Sequence changes in a minibinder against a Bacteroides acetyltransferase family protein

The target is an acetyltransferase family protein from Bacteroides, possibly a single domain of it.

Target sequence: MLVEATLDHFESFYVLKCERTNIEWTGFSQAPSKDHFYKWYIKQLRSTKRNIYFFLIDNNLAGYCYLDTIDEYTVEIAYGISELYSGKGKGTELIAAIIDVLGKRGVRSVVAWVSEANIGSSKILLKNGFIKKSQSEYRQLPLIRNAALFYLWQREI

Starting binder sequence: GKKLLFFRVPDFGMTEKEVKEKQEELYRFFLKEFNAKEEDLRFVRIEHEPFKEYGSFVYIFEIEQ

Modelled complex:
Amino acid sequence: MLVEATLDHFESFYVLKCERTNIEWTGFSQAPSKDHFYKWYIKQLRSTKRNIYFFLIDNNLAGYCYLDTIDEYTVEIAYGISELYSGKGKGTELIAAIIDVLGKRGVRSVVAWVSEANIGSSKILLKNGFIKKSQSEYRQLPLIRNAALFYLWQREI
Amino acid sequence: GKKLLFFRVPDFGMTEKEVKEKQEELYRFFLKEFNAKEEDLRFVRIEHEPFKEYGSFVYIFEIEQ
Repeated sequence: MLVEATLDHFESFYVLKCERTNIEWTGFSQAPSKDHFYKWYIKQLRSTKRNIYFFLIDNNLAGYCYLDTIDEYTVEIAYGISELYSGKGKGTELIAAIIDVLGKRGVRSVVAWVSEANIGSSKILLKNGFIKKSQSEYRQLPLIRNAALFYLWQREI
Repeated sequence: GKKLLFFRVPDFGMTEKEVKEKQEELYRFFLKEFNAKEEDLRFVRIEHEPFKEYGSFVYIFEIEQ
């Protein structure tokens, strides 16, 4: 079940953000401090350019997705699935539900940046009709390697 | 032919000195990554862009292949 982020989700979201897989792929070198994450989260809840959705399974926070407004018709997404739910098709379900939400908002183009080394994320996007574009950039991923190549993926809706 | 290379570095409060030092580090990274000669790799510019909650520096190079 997909729900919009509220303050009540903070504790569960913090636990997810502290998972090593999340830290590795988001480009941080360590887990965030709880106080820092709380202040950041409050700022996100008040943002006019970012919406946060959570994917709930049996009332447990299984995943998240940021919806960042790029322009009138374009949204960039970034997402993660808890290690507890990884490898079970839940990321594909999350992104499918997000595409539904974005379609109802009148969004025409959805983009995401995914490392070529992140096979799981690439498969999730491919299954959801995204196309890998030629646009690429390198980013730092300190816990995996000094640098990783990311490609832009896009879906029209 | 010529190709642009992009490297995004999060701006967690980098000083001007750190930004310049990173430029040299990334130049050496691209030389190694593409097994390139110095004559074939050129620094173009740095752009500062919003990126999540802190912004980023995007380093742009051009490589001859």

Every structure and binding outcome described here comes from computation, and none has been measured.

1. For the F6M/F30L variant, binding to the target probably deteriorates sharply. In the starting binder, F6 on the first strand rests against target E137 and forms a backbone hydrogen bond with target Y138, while F30 on the helix lies against that same tyrosine. The variant cannot be placed reliably on the target. Both changes remove an aromatic ring, but their effects cannot be separated, and the starting binder remains the parent sequence.

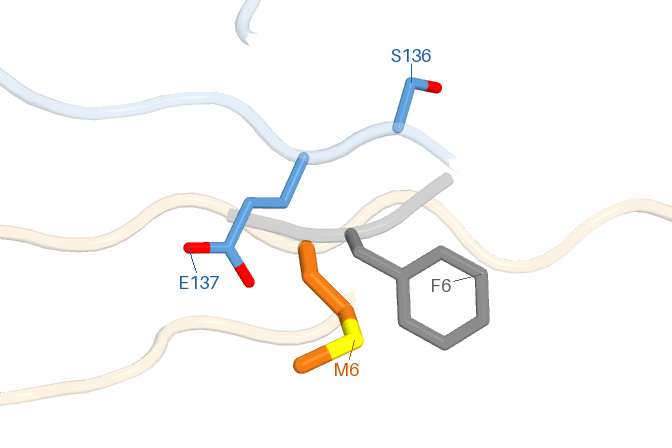
F6M beside target S136 and E137, with the old side chain in gray, the new one in orange and target residues in blue. The close-ups each come from a single predicted structure, whose polar contacts are dashed; the discussion ignores those that don't recur across predictions.

2. The F7W/R8D variant is predicted to engage the target far less strongly than the parent sequence, and its placement is uncertain. On the first strand, F7 normally sits among target Y138, R139, Q140 and A147, and R8 forms a salt bridge with target E137. Tryptophan may be too bulky for the first site, while aspartate would set one negative charge against another at the second. Neither change is kept.

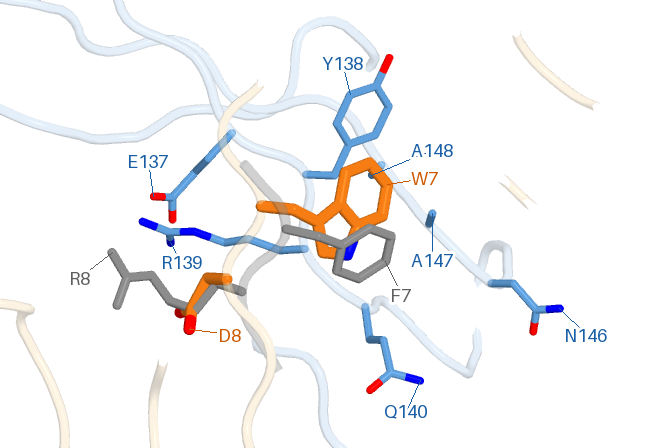
F7W/R8D laid onto the parent's pose, with target E137 to Q140 and N146 to A148.

3. Once R8K/Y54S is made, the binder is expected to grip the target more loosely. K8 preserves the salt bridge to target E137 and the backbone bond to Y138, but serine on the third strand loses the contact that Y54 makes with target F28. The binder shifts, its F51 leaving target R139 and its K52 pairing with target E76. The missing ring seems the likelier cause, and the design is set aside.

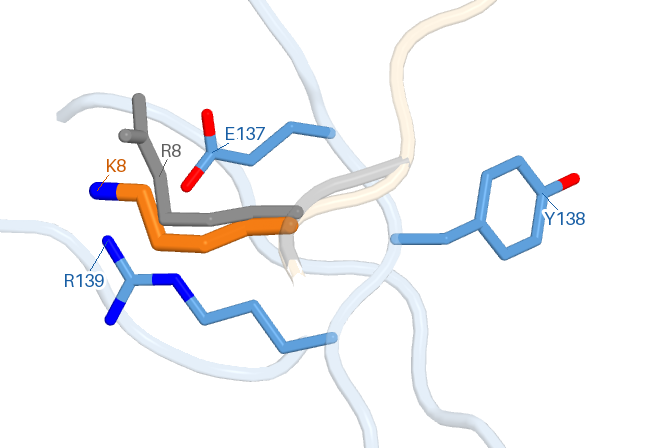
R8K with target E137, Y138 and R139.

4. With K22E/F30W in the sequence, predicted affinity is much lower. Both positions lie on the binder's helix, where K22 grazes target Q140 and F30 meets target Y138. No dependable arrangement of the complex emerges, so either the charge reversal or crowding by the larger ring could be responsible. The parent sequence stands.

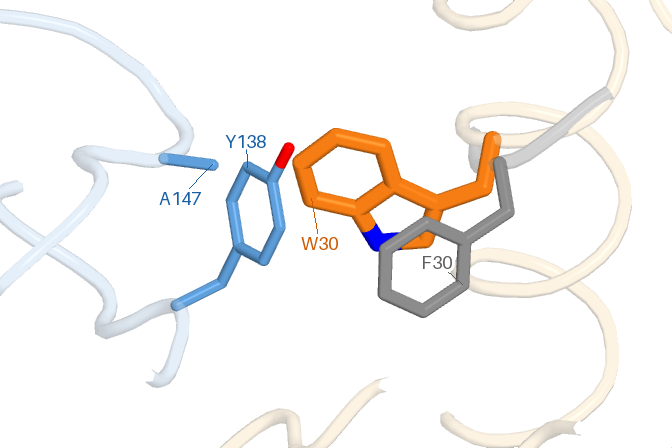
F30W laid onto the parent's pose, with target Y138 and A147.

5. F7L/P10V likely gives a poorer binder than the parent sequence. Leucine still reaches target Y138 and A147 but loses R139 and Q140, suggesting that it fills the site less well than a flat ring. V10, further along the strand, only brushes the target. New contacts from binder F12 to target P142 and binder E25 to target Q140 do not compensate, and the changes are dropped.

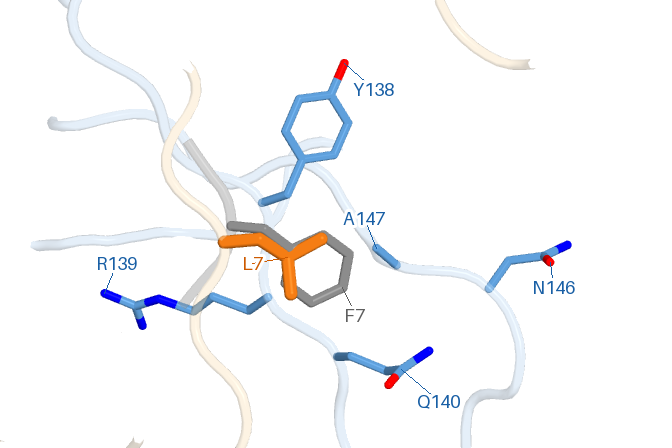
F7L with target Y138 to Q140, N146 and A147.

6. Owing to K52R/Y59F, the modelled complex strengthens. The loop residue K52 only skims target T26 and R50, whereas arginine forms a hydrogen bond to the backbone of target W25 and, through its own backbone, another to target W40. Its reach and extra hydrogen-bond donors may outweigh its proximity to the positive target R139. Position 59, on the third strand, has no lasting contact in either form, so arginine is the more plausible contributor, although it is not tested alone. This design becomes the parent sequence.

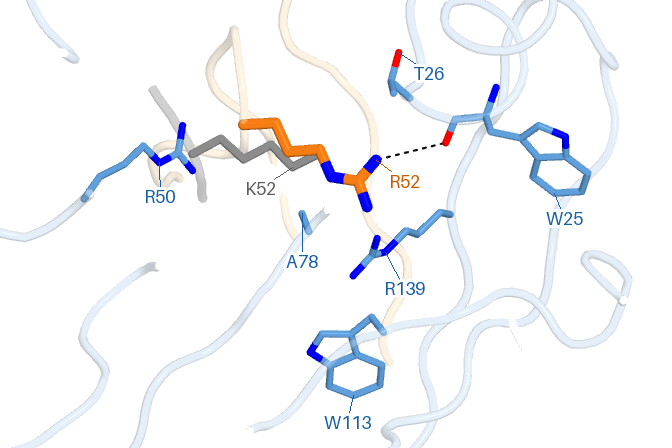
K52R with target W25, T26, R50 and R139 among its neighbours.

7. For the E18S/G55Y variant, binding probably improves. Neither position 18 on the helix nor position 55 on the third strand holds a steady contact with the target, before or after, so their contacts do not explain the gain. Tyrosine generally favors a strand more than glycine does and might steady the neighbouring E53 and Y54. Both changes are carried forward into the new parent sequence.

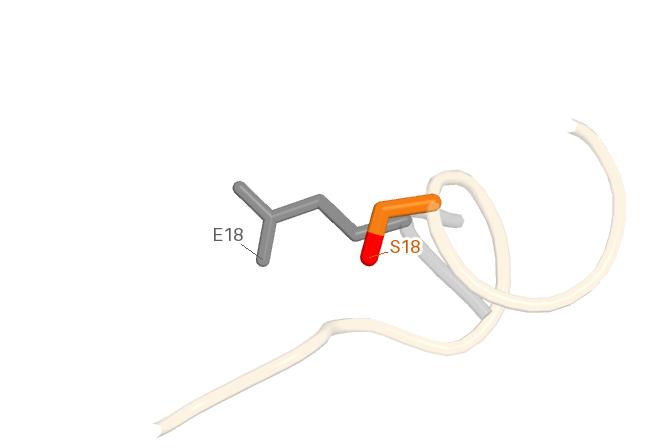
E18S, with no target residue close enough to be drawn.

8. The F12L/R52K variant is computed to engage the target much less strongly than the parent sequence. F12, in a loop, covers target G27 and F28, and leucine loses both. R52 in the current parent makes a backbone hydrogen bond to target R50, which disappears with lysine while the like charge of target R139 stays close. Binder E53 also loses target Y66, and binder Y54 its bond to target T26. The damage apparently spreads beyond the changed positions, and the design is discarded.

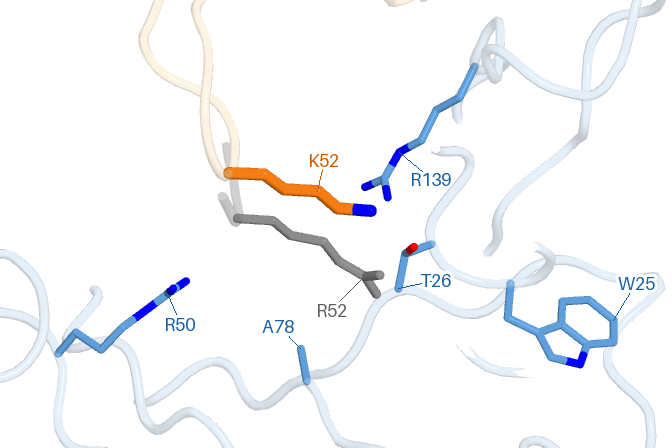
R52K with target W25, T26, R50, A78 and R139.

9. Once F7Y/F51R is made, the predicted grip on the target is looser. Y7 adds a hydrogen bond to the backbone of target N146 but gives up contact with R139. On the second strand, F51 also lies against target R139, and arginine exchanges that contact for a salt bridge to target E76 while placing its own positive charge near R139. The new polar bonds seem not to repay the lost nonpolar contact, and the parent sequence is retained.

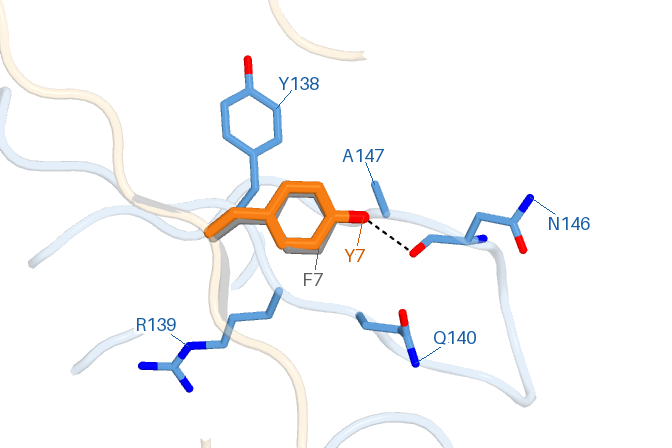
F7Y with target Y138 to Q140, N146 and A147.

10. With F6Y/F12H/K22R in the sequence, affinity is expected to be far lower. Y6 keeps the contacts of F6 with target E137 and Y138, and R22 keeps the hydrogen bond that K22 now makes to target Q140. The visible loss is at position 12, where the smaller, more polar histidine only grazes target G27 and F28. This suggests a need for a hydrophobic ring there, though the other changes may contribute. None is kept.

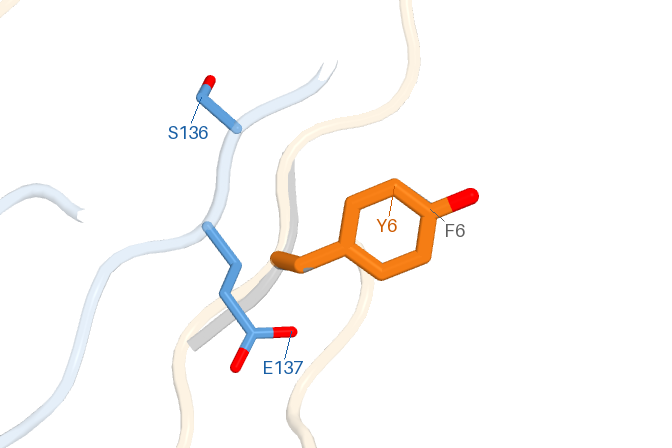
F6Y beside target S136 and E137.

11. F34Y/D40N/R52K likely makes a much poorer binder. Y34 on the helix gains a hydrogen bond and closer contact with target Y138, and loop position 40 stays clear of the target. K52, however, again lacks the backbone bond to target R50, while binder E53 loses target F28 and Y66 and binder F7 loses target R139. The resemblance to design 8 casts suspicion on the lysine, and the parent sequence is unchanged.

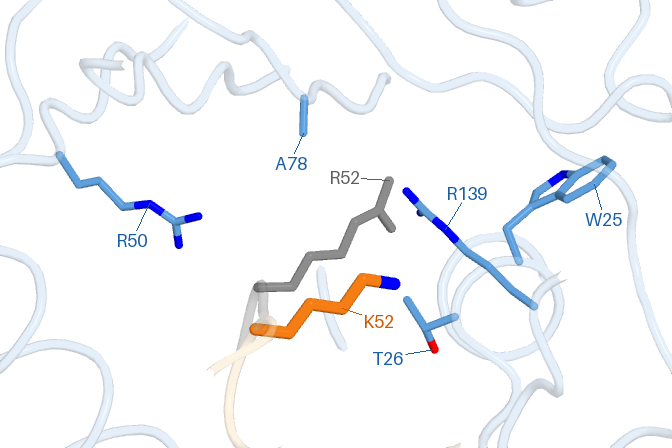
R52K with target W25, T26, R50, A78 and R139.

12. With E33S/E53D, the complex is predicted to weaken greatly. E33 on the helix lies against target Y138 and hydrogen-bonds to it, and serine does neither. The loop residue E53 forms a salt bridge with target K17, hydrogen-bonds to Y66 and contacts F28 and W40, whereas aspartate retains only W40. Since the charge at 53 is conserved, side-chain length appears to matter there. Both glutamates stay in the parent sequence.

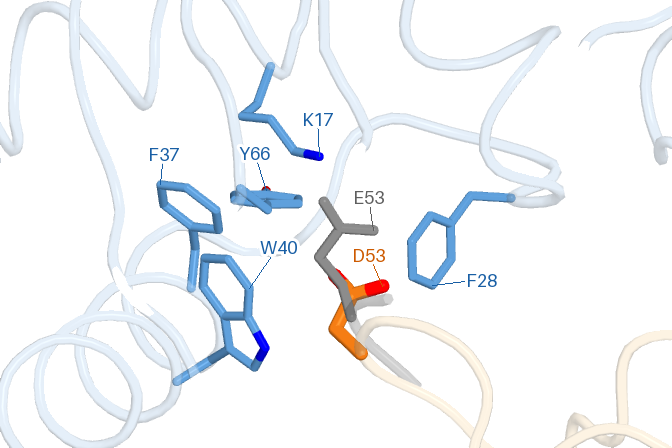
E53D with target K17, F28, F37, W40 and Y66.

13. For the V9Q/E33Q/E53Y variant, binding probably deteriorates severely. Q9 on the first strand meets target Q140 as valine does, but Q33 loses the hydrogen bond to target Y138, and Y53 keeps only target W40. Binder F7, F12 and F29 also lose target R139, F28 and A147, respectively. Together with design 12, this suggests that positions 33 and 53 suit the combined reach and charge of glutamate. The changes are dropped.

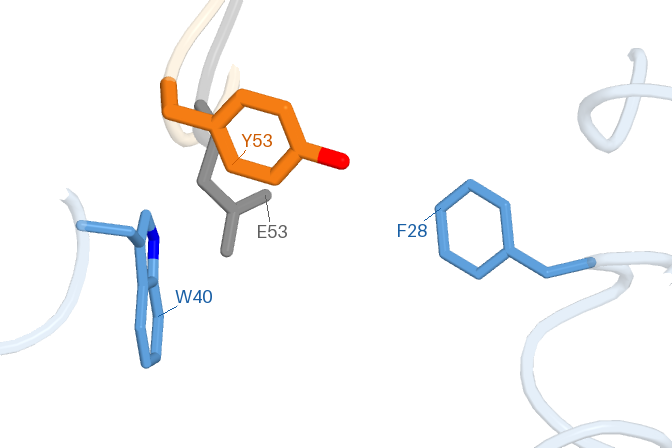
E53Y with target F28 and W40, the old binder laid onto the new pose.

14. The F34A/R52S variant is expected to engage the target far less strongly than the parent sequence. Alanine removes a marginal contact with target Y138, and serine leaves position 52 without a lasting partner. As in design 11, binder E53 loses target F28 and Y66, and binder F7 loses target R139. Removing the positive charge beside R139 brings no rescue, which fits a role for arginine in positioning this loop. The design is not retained.

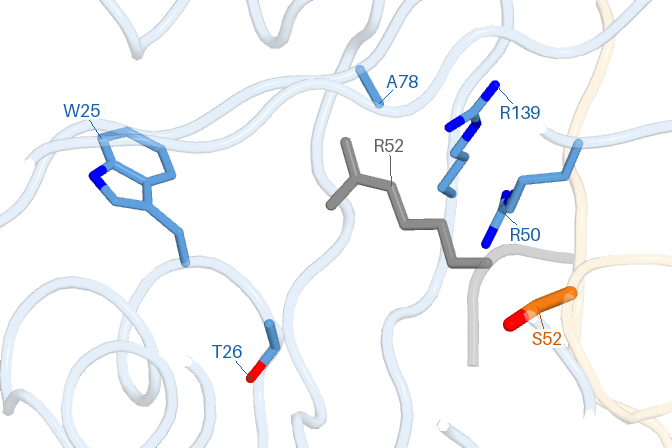
R52S with target W25, T26, R50, A78 and R139.

15. Once F7Y/F12L/Y54S is made, the modelled binder grips the target much more loosely. Y7 contacts only target Y138 and A147. L12 and S54 both lose target F28, and S54 also lacks the tyrosine's hydrogen bond to the backbone of target T26. The binder moves, and the salt bridge from its E53 to target K17 breaks. Stripping both rings from the F28 patch plausibly removes an anchor, and the parent sequence stands.

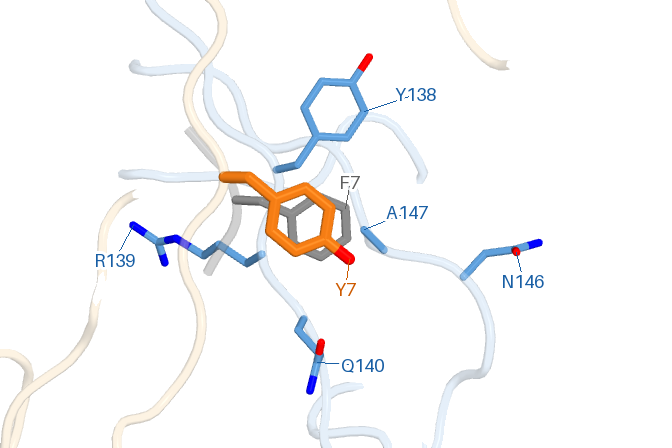
F7Y with target Y138 to Q140, N146 and A147.

16. With R8K/F43L/F51L in the sequence, predicted affinity is higher. K8 preserves the salt bridge to target E137 and the backbone bonds to Y138 and Q140, with its side chain resting on E137 instead of R139. On the second strand, L51 maintains contact with target R139 and position 43 has no steady partner. Binder R52 moves away from target R139 and bonds to Y64, though now near K17, while binder F6 and E33 lose some contact. No single change can be credited, but the tolerance of lysine points to Y54S as the liability in design 3. This design becomes the parent sequence.

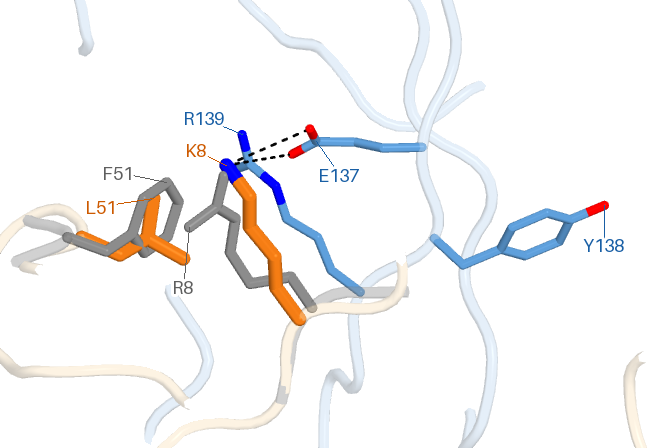
R8K and F51L with target E137, Y138 and R139.

17. E25R/Y54I likely yields a far poorer binder than the parent sequence. Helix position 25 has no steady contact with either charge. Y54 spans target T26, G27 and F28 and hydrogen-bonds to the T26 backbone, whereas isoleucine reaches only F28. Binder R52 also loses target T26 and Y64. Hydrophobicity alone seems insufficient at position 54, and neither change is kept.

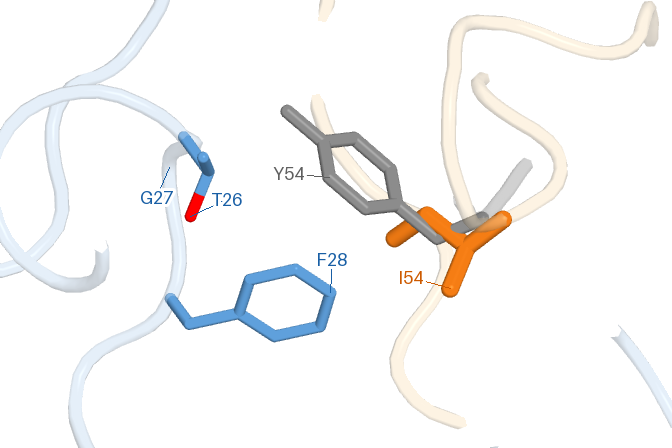
Y54I with target T26, G27 and F28.

18. Owing to K8A/F29H/Y54F, the computed complex weakens considerably, and the binder adopts a different pose. A8 loses the salt bridge to target E137 and the backbone pairing with Y138 and Q140. On the helix, H29 trades the contacts of phenylalanine with target Y138 and A147 for a hydrogen bond to Q140. F54, lacking a hydroxyl, loses target T26 and settles among K17, F28, P32 and W40. Any of these could drive the rearrangement, and the design is set aside.

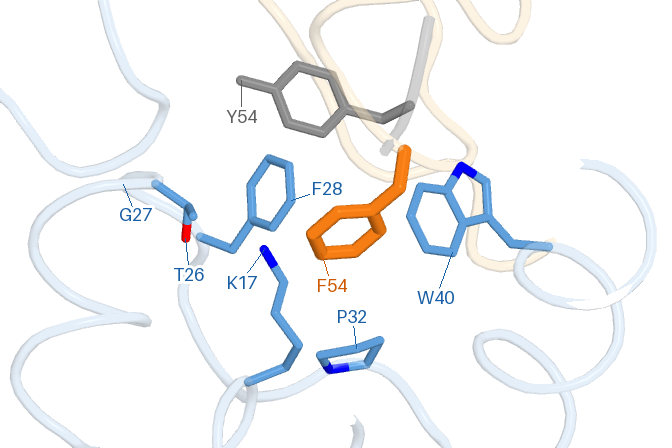
Y54F with target K17, T26 to F28, P32 and W40.

19. For the F7H/F12M/F34D variant, binding probably deteriorates sharply, and the binder's position cannot be established. The changes remove the phenylalanines that meet target Y138 to Q140 and A147 (F7), cover target F28 (F12) and skim target Y138 (F34). The loss agrees with earlier designs altered at 7 and 12, but cannot be apportioned. The parent sequence is retained.

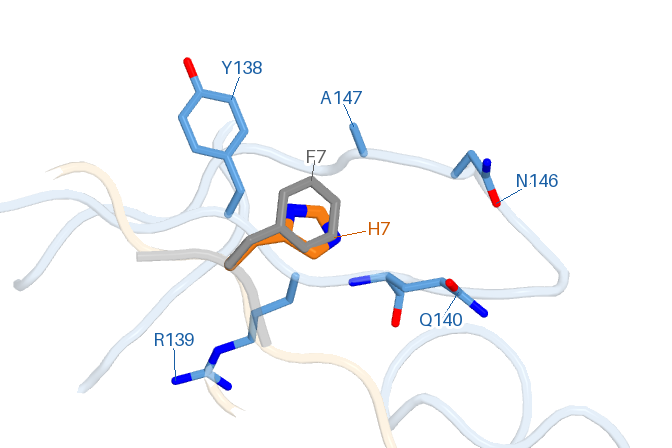
F7H laid onto the parent's pose, with target Y138 to Q140, N146 and A147.

The best design overall is design 16, which carries R8K/E18S/F43L/F51L/K52R/G55Y/Y59F. It is predicted to bind far better than the starting binder, and its interface is modelled with confidence.

Final binder sequence: GKKLLFFKVPDFGMTEKSVKEKQEELYRFFLKEFNAKEEDLRLVRIEHEPLREYYSFVFIFEIEQ

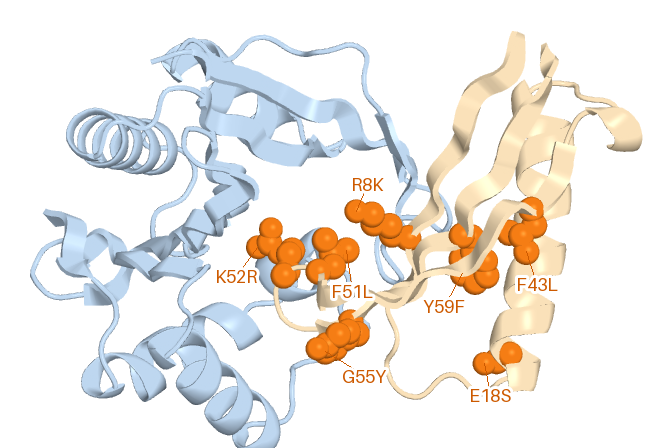
The whole final complex, with the target in pale blue, the binder in pale orange and side chains that differ from the start as orange spheres.

The predictions favor a binder that holds two regions of this target, although the preference at any one position is inferred from changes made in combination. The first region runs from target E137 to Q140 and includes A147. Here binder positions 6 and 8 pair with the target backbone, and position 8 suits a long, positive side chain facing E137, either lysine or arginine. Phenylalanine is favored at 7 and accompanies it at 6, 29 and 30. Glutamate at 33 bonds to target Y138, lysine at 22 bonds to target Q140, and a nonpolar leucine or phenylalanine at 51 rests against target R139.

The second region comprises target T26 to F28, with K17, W40, R50, Y64 and Y66. It favors phenylalanine at binder position 12, arginine at 52, glutamate at 53 and tyrosine at 54, whose ring and hydroxyl both appear useful. The predictions argue against replacing the rings at 7, 12 and 54, shortening or neutralizing the glutamates at 33 and 53, putting lysine or serine at 52, or introducing a negative charge opposite target E137. New polar bonds gained at the expense of these contacts are not predicted to make up for their loss.